The target is the bacterial Activator of Hsp90 ATPase homologue 1/2-like C-terminal domain-containing protein.

Target sequence: MAEHAARHQVCVRHTIGAPAAEVFDAWLDANLLAQWMKTRAFTHATAECDAREGGAFEIVMHAPDGAIHHSGQYLTIDRPHKLVFTWRSPATGQRDSLVTVEFFGHAGSTEVVVTHRQLPGQTYESHIDGWGDVLILLAQLLPH

Starting nanobody, numbered sequentially along the chain: EVQLVESGGGLVQAGGSLRLSCVASGITPLSPFLAWYRQPPGNERDWVATILGGEAFYADSVKGRFTVSRDNAKNTLYLQMNSLEPEDTATYYCWDANREIWGQGTLVTVSS

Modelled complex:
Amino acid sequence: MAEHAARHQVCVRHTIGAPAAEVFDAWLDANLLAQWMKTRAFTHATAECDAREGGAFEIVMHAPDGAIHHSGQYLTIDRPHKLVFTWRSPATGQRDSLVTVEFFGHAGSTEVVVTHRQLPGQTYESHIDGWGDVLILLAQLLPH
Amino acid sequence: EVQLVESGGGLVQAGGSLRLSCVASGITPLSPFLAWYRQPPGNERDWVATILGGEAFYADSVKGRFTVSRDNAKNTLYLQMNSLEPEDTATYYCWDANREIWGQGTLVTVSS
Repeated sequence: MAEHAARHQVCVRHTIGAPAAEVFDAWLDANLLAQWMKTRAFTHATAECDAREGGAFEIVMHAPDGAIHHSGQYLTIDRPHKLVFTWRSPATGQRDSLVTVEFFGHAGSTEVVVTHRQLPGQTYESHIDGWGDVLILLAQLLPH
Repeated sequence: EVQLVESGGGLVQAGGSLRLSCVASGITPLSPFLAWYRQPPGNERDWVATILGGEAFYADSVKGRFTVSRDNAKNTLYLQMNSLEPEDTATYYCWDANREIWGQGTLVTVSS
């Protein structure tokens, strides 16, 4: 039995038709984050980030009847290969969790792999859906 | 009232080691999300290391030399600092990210 059973994490993949550095940078630019970091339940997002290791970020997803705050700290910024940050929101029960984003570049396209660990057990499917939504928007924002 | 208290700082020669400790006052346990920061003289506070859920993350400048750990039974956060360099001279602070509280700091001076 593997002690790292997937029950404590989710993994979402998406291929984006843009180079790895461009895709990576969209995770660290507050103006870009505001354009793609929202799930389909929300009309728009706002973001602030201090894009350095140890820096904080906040992303707020807005709907006509409310807003959901997401916050965290950047832990690893290994451009353009890997980003690690913490993630806290109502969907994590206001508990801190870990997100690893890996970027695998292939001839002008990038496979993005989001691994979200230390999640409360009941939230796995909603986080799969949420990451899927935002990665689709990121793919639509890029390429140009 | 919760206060964080750092200890273990002092004067050490380059190449030496120190272990810093951070404890919470009273019976309140430390949060799962803890970090060490440092403030070199005349500079801003810089991130050093974070521990969350038993996993540790380090700034590039300390990777391989510093180790963050926690002892839940003692309610204590540690920073083991090896191969110290003069550039590591700073006041070191622990940070409880969940409560958003800082310790008072402990001074580390590394002489050449």

Nothing here is measured; every structure and every effect on binding is predicted.

## Design 1: P32I

Binder Pro32, in CDR1, has no lasting contact with the target. By the model's reckoning, the P32I variant is a far weaker binder than the starting design. It cannot be placed reliably on the target, and the contacts do not explain why.

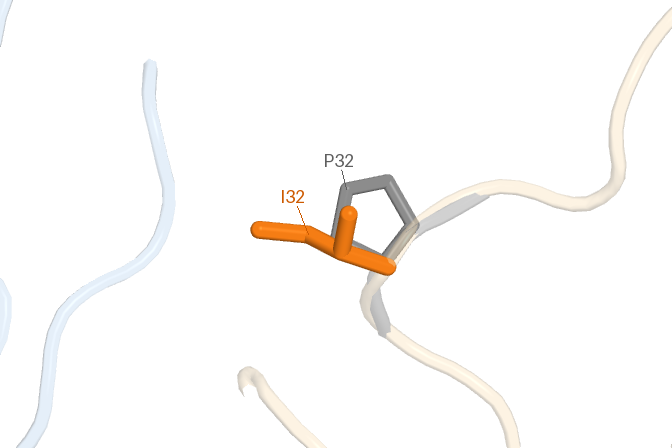
P32I laid onto the earlier pose, with the old side chain gray, the new one orange, and no target residue (blue elsewhere) near enough to draw. Only one of the repeated predictions is pictured each time, with dashes for its possible hydrogen bonds; only those that persist from model to model count as bonds in the text.

## Design 2: L52F/G54D/F57W/N98E

In CDR2, Leu52 lies against target Thr86, Asp96 and Leu98, with a backbone hydrogen bond to Gln118, while Phe57 covers target Leu75, Val84 and Leu98. Binder Gly54 has no steady partner, and Asn98 in CDR3 grazes target Arg88 and Asp96. Predicted binding improves after these replacements, and all four are carried forward.

The pose shifts. Phe52 meets target Leu98, Arg117 and Gln118, and Trp57 keeps the hydrophobic patch while adding a hydrogen bond to target Thr76. Asp54 stays free, but Glu98 gains a salt bridge to target Arg7 and a backbone hydrogen bond to Arg95. Elsewhere, binder Lys63 pairs with target Glu53 and binder Phe33 reaches target Ser97, while Phe33 and Thr50 lose target Gln73. No single replacement can take the credit.

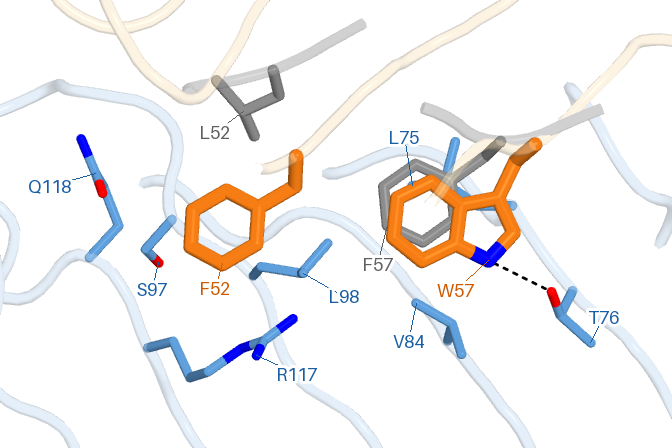
F57W and L52F with target Leu75, Thr76, Val84, Leu98, Arg117 and Gln118.

## Design 3: T50P

Thr50, in CDR2, rests against target Leu75. Computed affinity following T50P turns out much lower. No reliable complex emerges, possibly because proline, which lacks an amide hydrogen and restricts the backbone, distorts the strand leading into the loop.

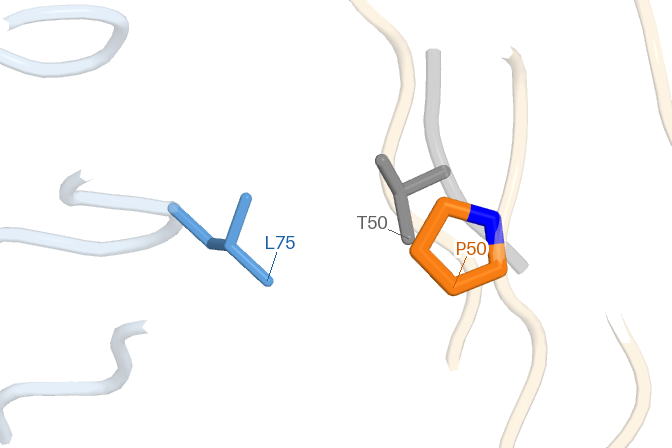
T50P beside target Leu75.

## Design 4: T50V

The same threonine, beside target Leu75, now becomes the similarly shaped valine. Grafting T50V onto the best design so far loosens its predicted grip. Val50 still touches Leu75, so the missing hydroxyl may matter, although it makes no hydrogen bond to the target in the parent pose.

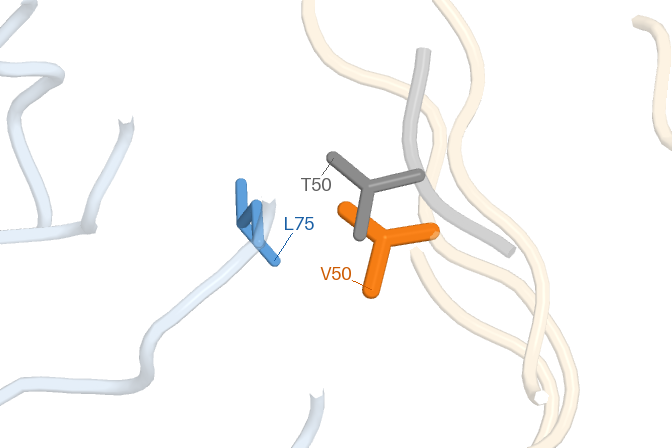
T50V beside target Leu75.

## Design 5: W57Q/E98W

Binder Trp57 covers the target's hydrophobic patch and bonds to Thr76, while binder Glu98 holds target Arg7 and Arg95. With W57Q/E98W, modelled association is strongly disfavored relative to the best design so far. The binding mode becomes uncertain. Losing either the aromatic surface or the negative charge could contribute.

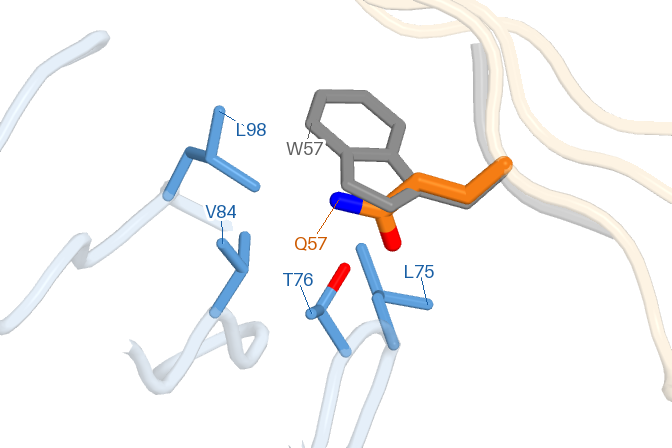
W57Q laid onto the earlier pose, with target Leu75, Thr76, Val84 and Leu98.

## Design 6: F52H

Binder Phe52 sits against target Leu98, Arg117 and Gln118. The model rates the F52H variant a much weaker binder than the best design so far, and finds no convincing placement. Histidine is smaller and more polar, so it probably suits the leucine and the neighboring side-chain carbons less well.

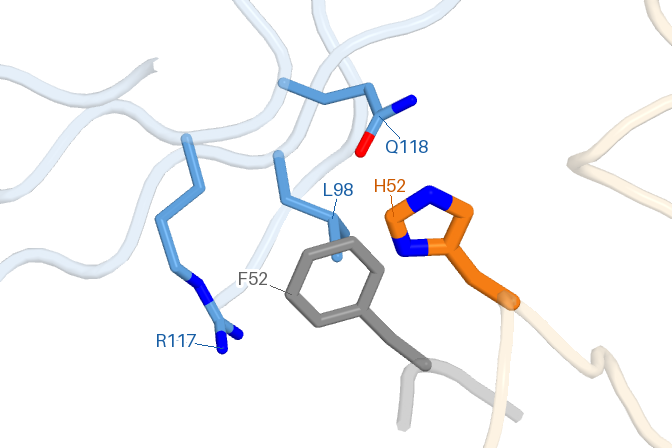
F52H with target Leu98, Arg117 and Gln118.

## Design 7: E98D/E100D

In CDR3, Glu98 and Glu100 form salt bridges with target Arg7 and Arg88, respectively. Predicted binding deteriorates after E98D/E100D, and the pose is in doubt. Aspartate keeps the charge but is one methylene shorter, which suggests that reach matters at one or both positions.

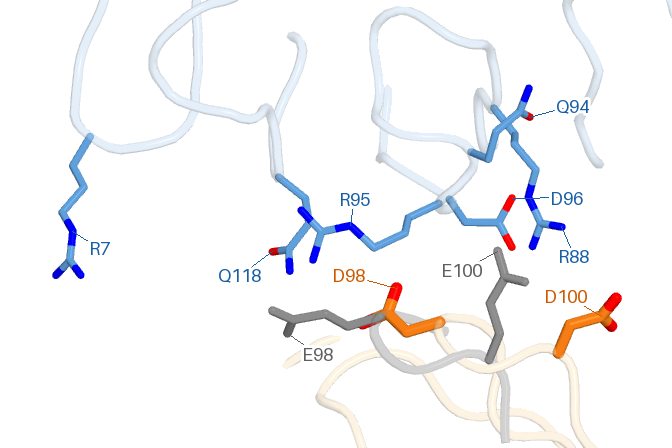
E98D/E100D with target Arg7, Arg88, Arg95 and Asp96.

## Design 8: E98W

Binder Glu98, the partner of target Arg7 and Arg95, is now replaced alone. Expected affinity following E98W turns out lower. There is no dependable pose, and tryptophan cannot form a salt bridge. The drop is smaller than in design 5, suggesting that W57Q does additional harm there.

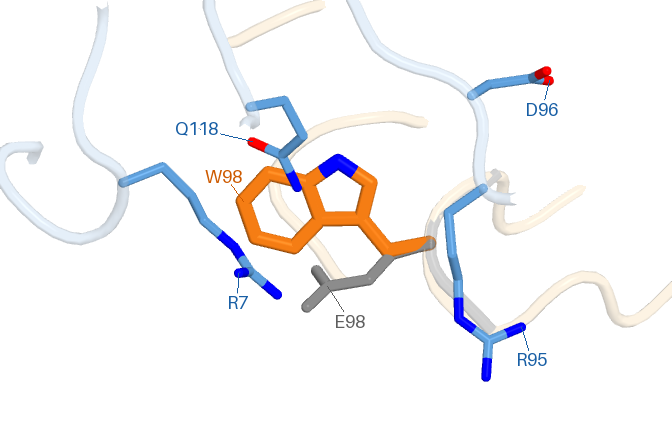
E98W laid onto the earlier pose, with target Arg7, Arg95, Asp96 and Gln118.

## Design 9: D54E/E55R

In CDR2, Asp54 has no regular partner, whereas Glu55 pairs with target Arg117. Adding D54E/E55R to the best design so far greatly loosens its modelled grip. The new contacts are unresolved. Putting a positive charge opposite Arg117 is the likelier cause, though the two replacements are not separated.

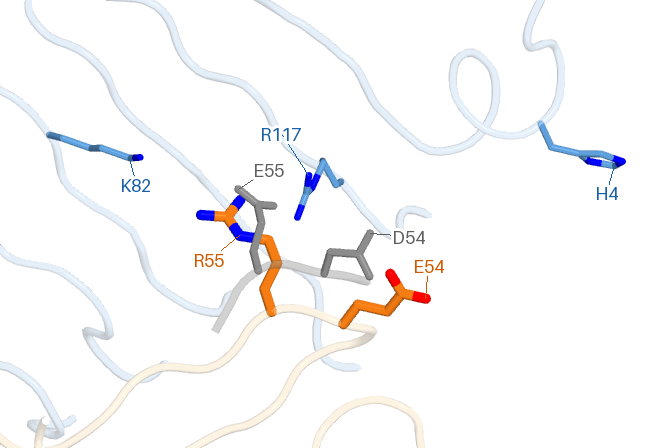
D54E/E55R with target His4, Lys82 and Arg117.

## Design 10: P32S/W57V

Binder Pro32 now brushes target Gln118, and binder Trp57 spans target Leu75, Val84 and Leu98. For the binder carrying P32S/W57V, predicted association is heavily disfavored, with no settled arrangement. Valine is hydrophobic but probably too small for the patch, and its side chain cannot bond to target Thr76. Ser32 may also contribute.

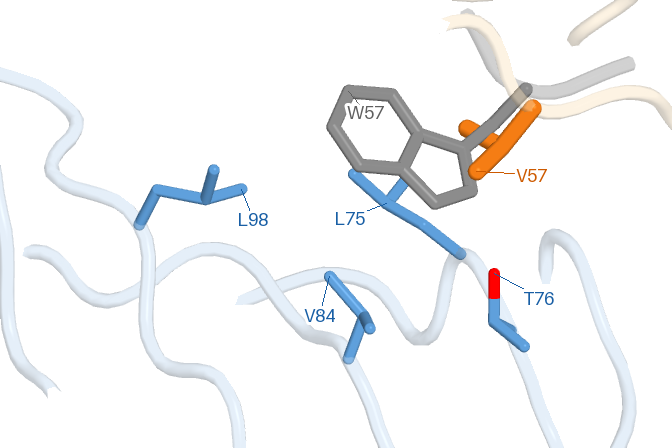
W57V with target Leu75, Thr76, Val84 and Leu98.

## Design 11: F52L/D54R/A97T/E98P

In CDR2, Phe52 contacts target Leu98, Arg117 and Gln118, and Asp54 is free. In CDR3, Ala97 skims target Asp96, and Glu98 holds target Arg7 and Arg95. By the model's estimate, this variant binds far more weakly than the best design so far. Its pose is unreliable. Losing a ring, removing two negative charges and constraining CDR3 are all plausible causes.

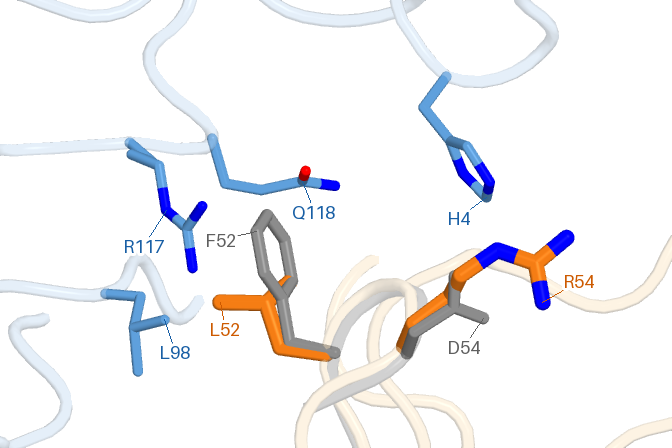
F52L and D54R laid onto the earlier pose, with target His4, Leu98, Arg117 and Gln118.

## Design 12: A97R

Binder Ala97 makes only glancing contact with target Asp96. Predicted binding after A97R remains comparable, and the replacement is not kept. Arg97 forms a salt bridge with target Asp96, hydrogen bonds to Ser71 and Thr86, and a backbone hydrogen bond to Arg88. Repulsion from Arg88 and the cost of shedding water may cancel these gains: more contacts need not mean a better design.

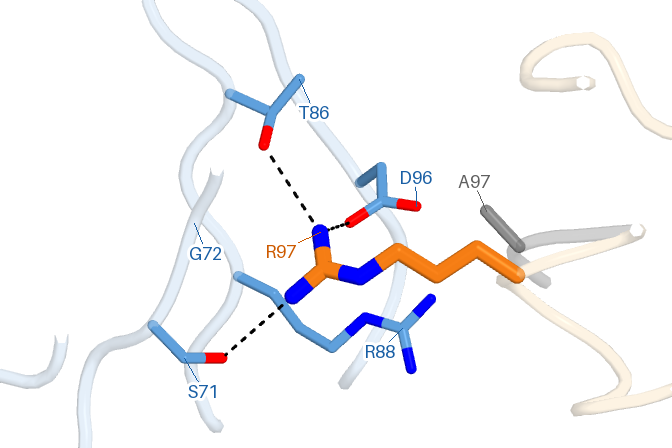
A97R, with the old binder laid onto the new pose, beside target Ser71, Thr86, Arg88 and Asp96.

## Design 13: D54I/E98I

Two binder acids are replaced: the unpaired Asp54, and Glu98, which bridges to target Arg7. Computed affinity following D54I/E98I turns out far lower, and no trustworthy complex results. The lost salt bridge may be partly responsible, but a hydrophobic residue at position 54 could carry its own cost.

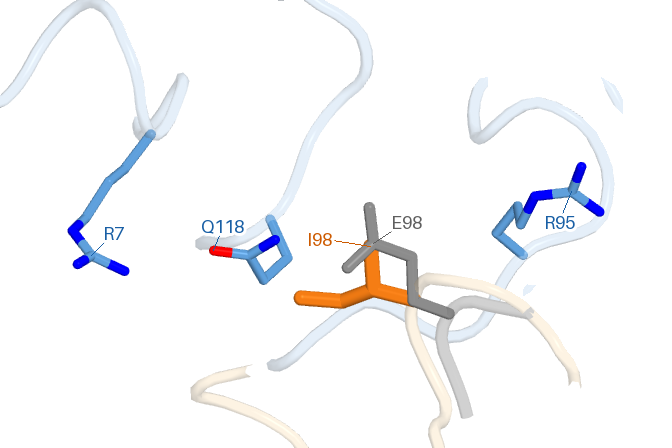
E98I with target Arg7, Arg95 and Gln118.

## Design 14: E55W

Binder Glu55 forms the salt bridge to target Arg117. Grafting E55W onto the best design so far sharply loosens its predicted grip and leaves the pose undetermined. Together with design 9, this suggests that position 55 needs an acid, although both substitutes also add bulk.

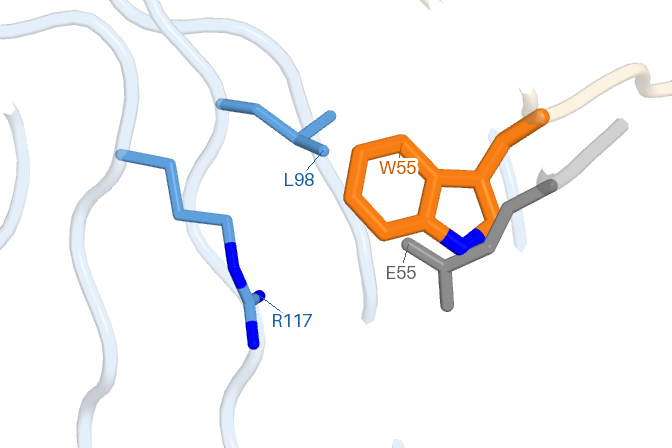
E55W with target Leu98 and Arg117.

## Design 15: P32I

The replacement from design 1 is now made in design 2, where binder Pro32 lightly touches target Gln118. With P32I, modelled association is strongly favored over the best design so far, and Ile32 is carried forward.

Ile32 nestles against Gln118. Binder Phe33 trades target Ser97 for Gln73, binder Thr50 regains its hydrogen bond to Gln73, and binder Phe52 reaches target Thr86. The same replacement thus has opposite effects in two backgrounds, perhaps because only the shifted pose offers isoleucine a surface to lean on.

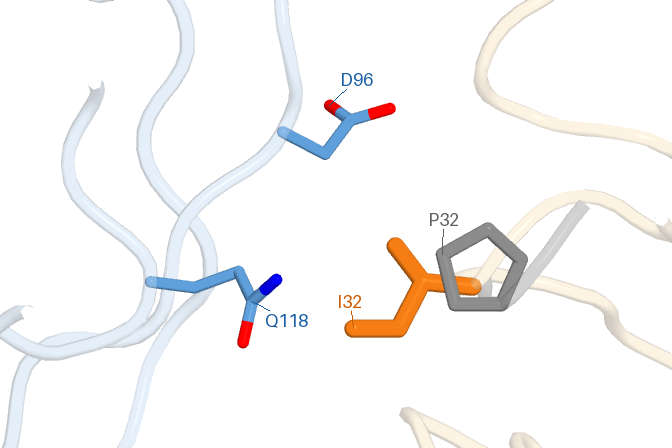
P32I, with the old binder laid onto the new pose, beside target Asp96 and Gln118.

## Design 16: A97S/R99N

In CDR3, Ala97 now makes a backbone hydrogen bond to target Arg88, while Arg99 has no persistent contact. By the model's reckoning, the A97S/R99N variant is a stronger binder than the best design so far, and both replacements are kept.

Ser97 retains the backbone bond and adds hydrogen bonds to target Arg88 and Asp96. Binder Glu98 settles against target Arg95 and bonds to the backbone of Asp96. Asn99 stays free. The new hydroxyl is a plausible cause, but removing a positive charge from a loop that faces arginines could also help.

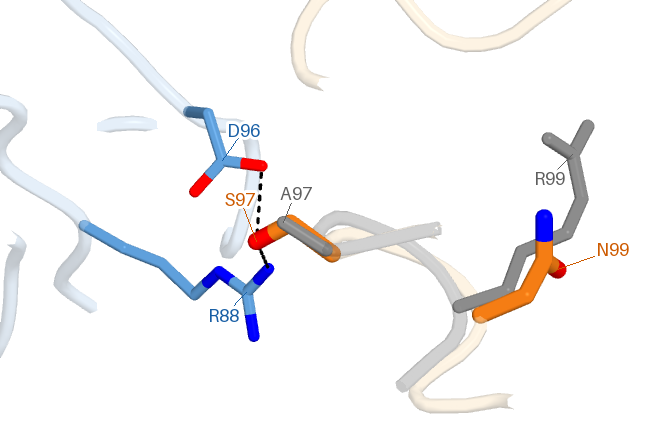
A97S/R99N with target Arg88 and Asp96.

## What this target wants

Design 16 is the best overall. It carries P32I/L52F/G54D/F57W/A97S/N98E/R99N and is predicted to bind far better than the starting nanobody, with a confidently modelled interface.

Final sequence: EVQLVESGGGLVQAGGSLRLSCVASGITPLSIFLAWYRQPPGNERDWVATIFGDEAWYADSVKGRFTVSRDNAKNTLYLQMNSLEPEDTATYYCWDSENEIWGQGTLVTVSS

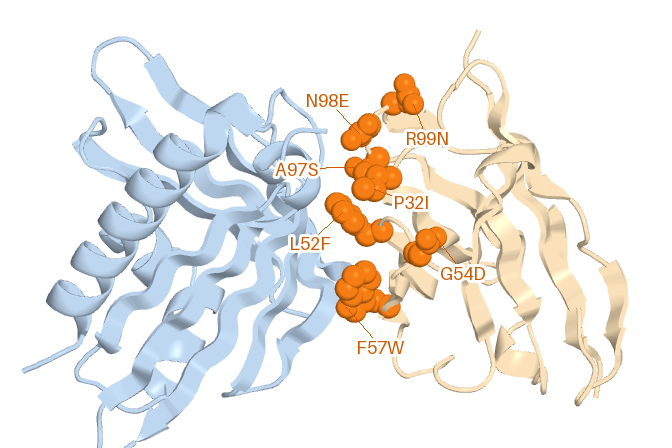
The final complex, with the target pale blue, the binder pale orange and side chains that differ from the start as orange spheres.

The predictions favor large aromatic side chains in CDR2: Trp57 over target Leu75, Val84 and Leu98, with a hydrogen bond to Thr76, and Phe52 against target Thr86, Leu98 and Gln118. In CDR1, Phe33 covers target Gln73, Thr86 and Asp96, and Ile32 suits target Gln118 once the replacements of design 2 are present. Binder Tyr37 and Thr50 hydrogen-bond to target Gln73, and framework Trp47 lies on target Glu53 and Gly54, though binder positions 33, 37 and 47 are never varied.

Around this core, the predictions favor glutamates at binder positions 55, 98 and 100, which pair in the final complex with target Arg117, Arg95 and Arg88. Binder Lys63 complements target Glu53. A small polar Ser97, introduced together with Asn99, fits target Arg88 and Asp96, whereas arginine at that position brings no net gain.

The predictions argue against proline or valine at binder position 50, histidine at 52, smaller side chains at 57, and removing or shortening the paired acids. They also favor retesting a rejected replacement after the pose has shifted.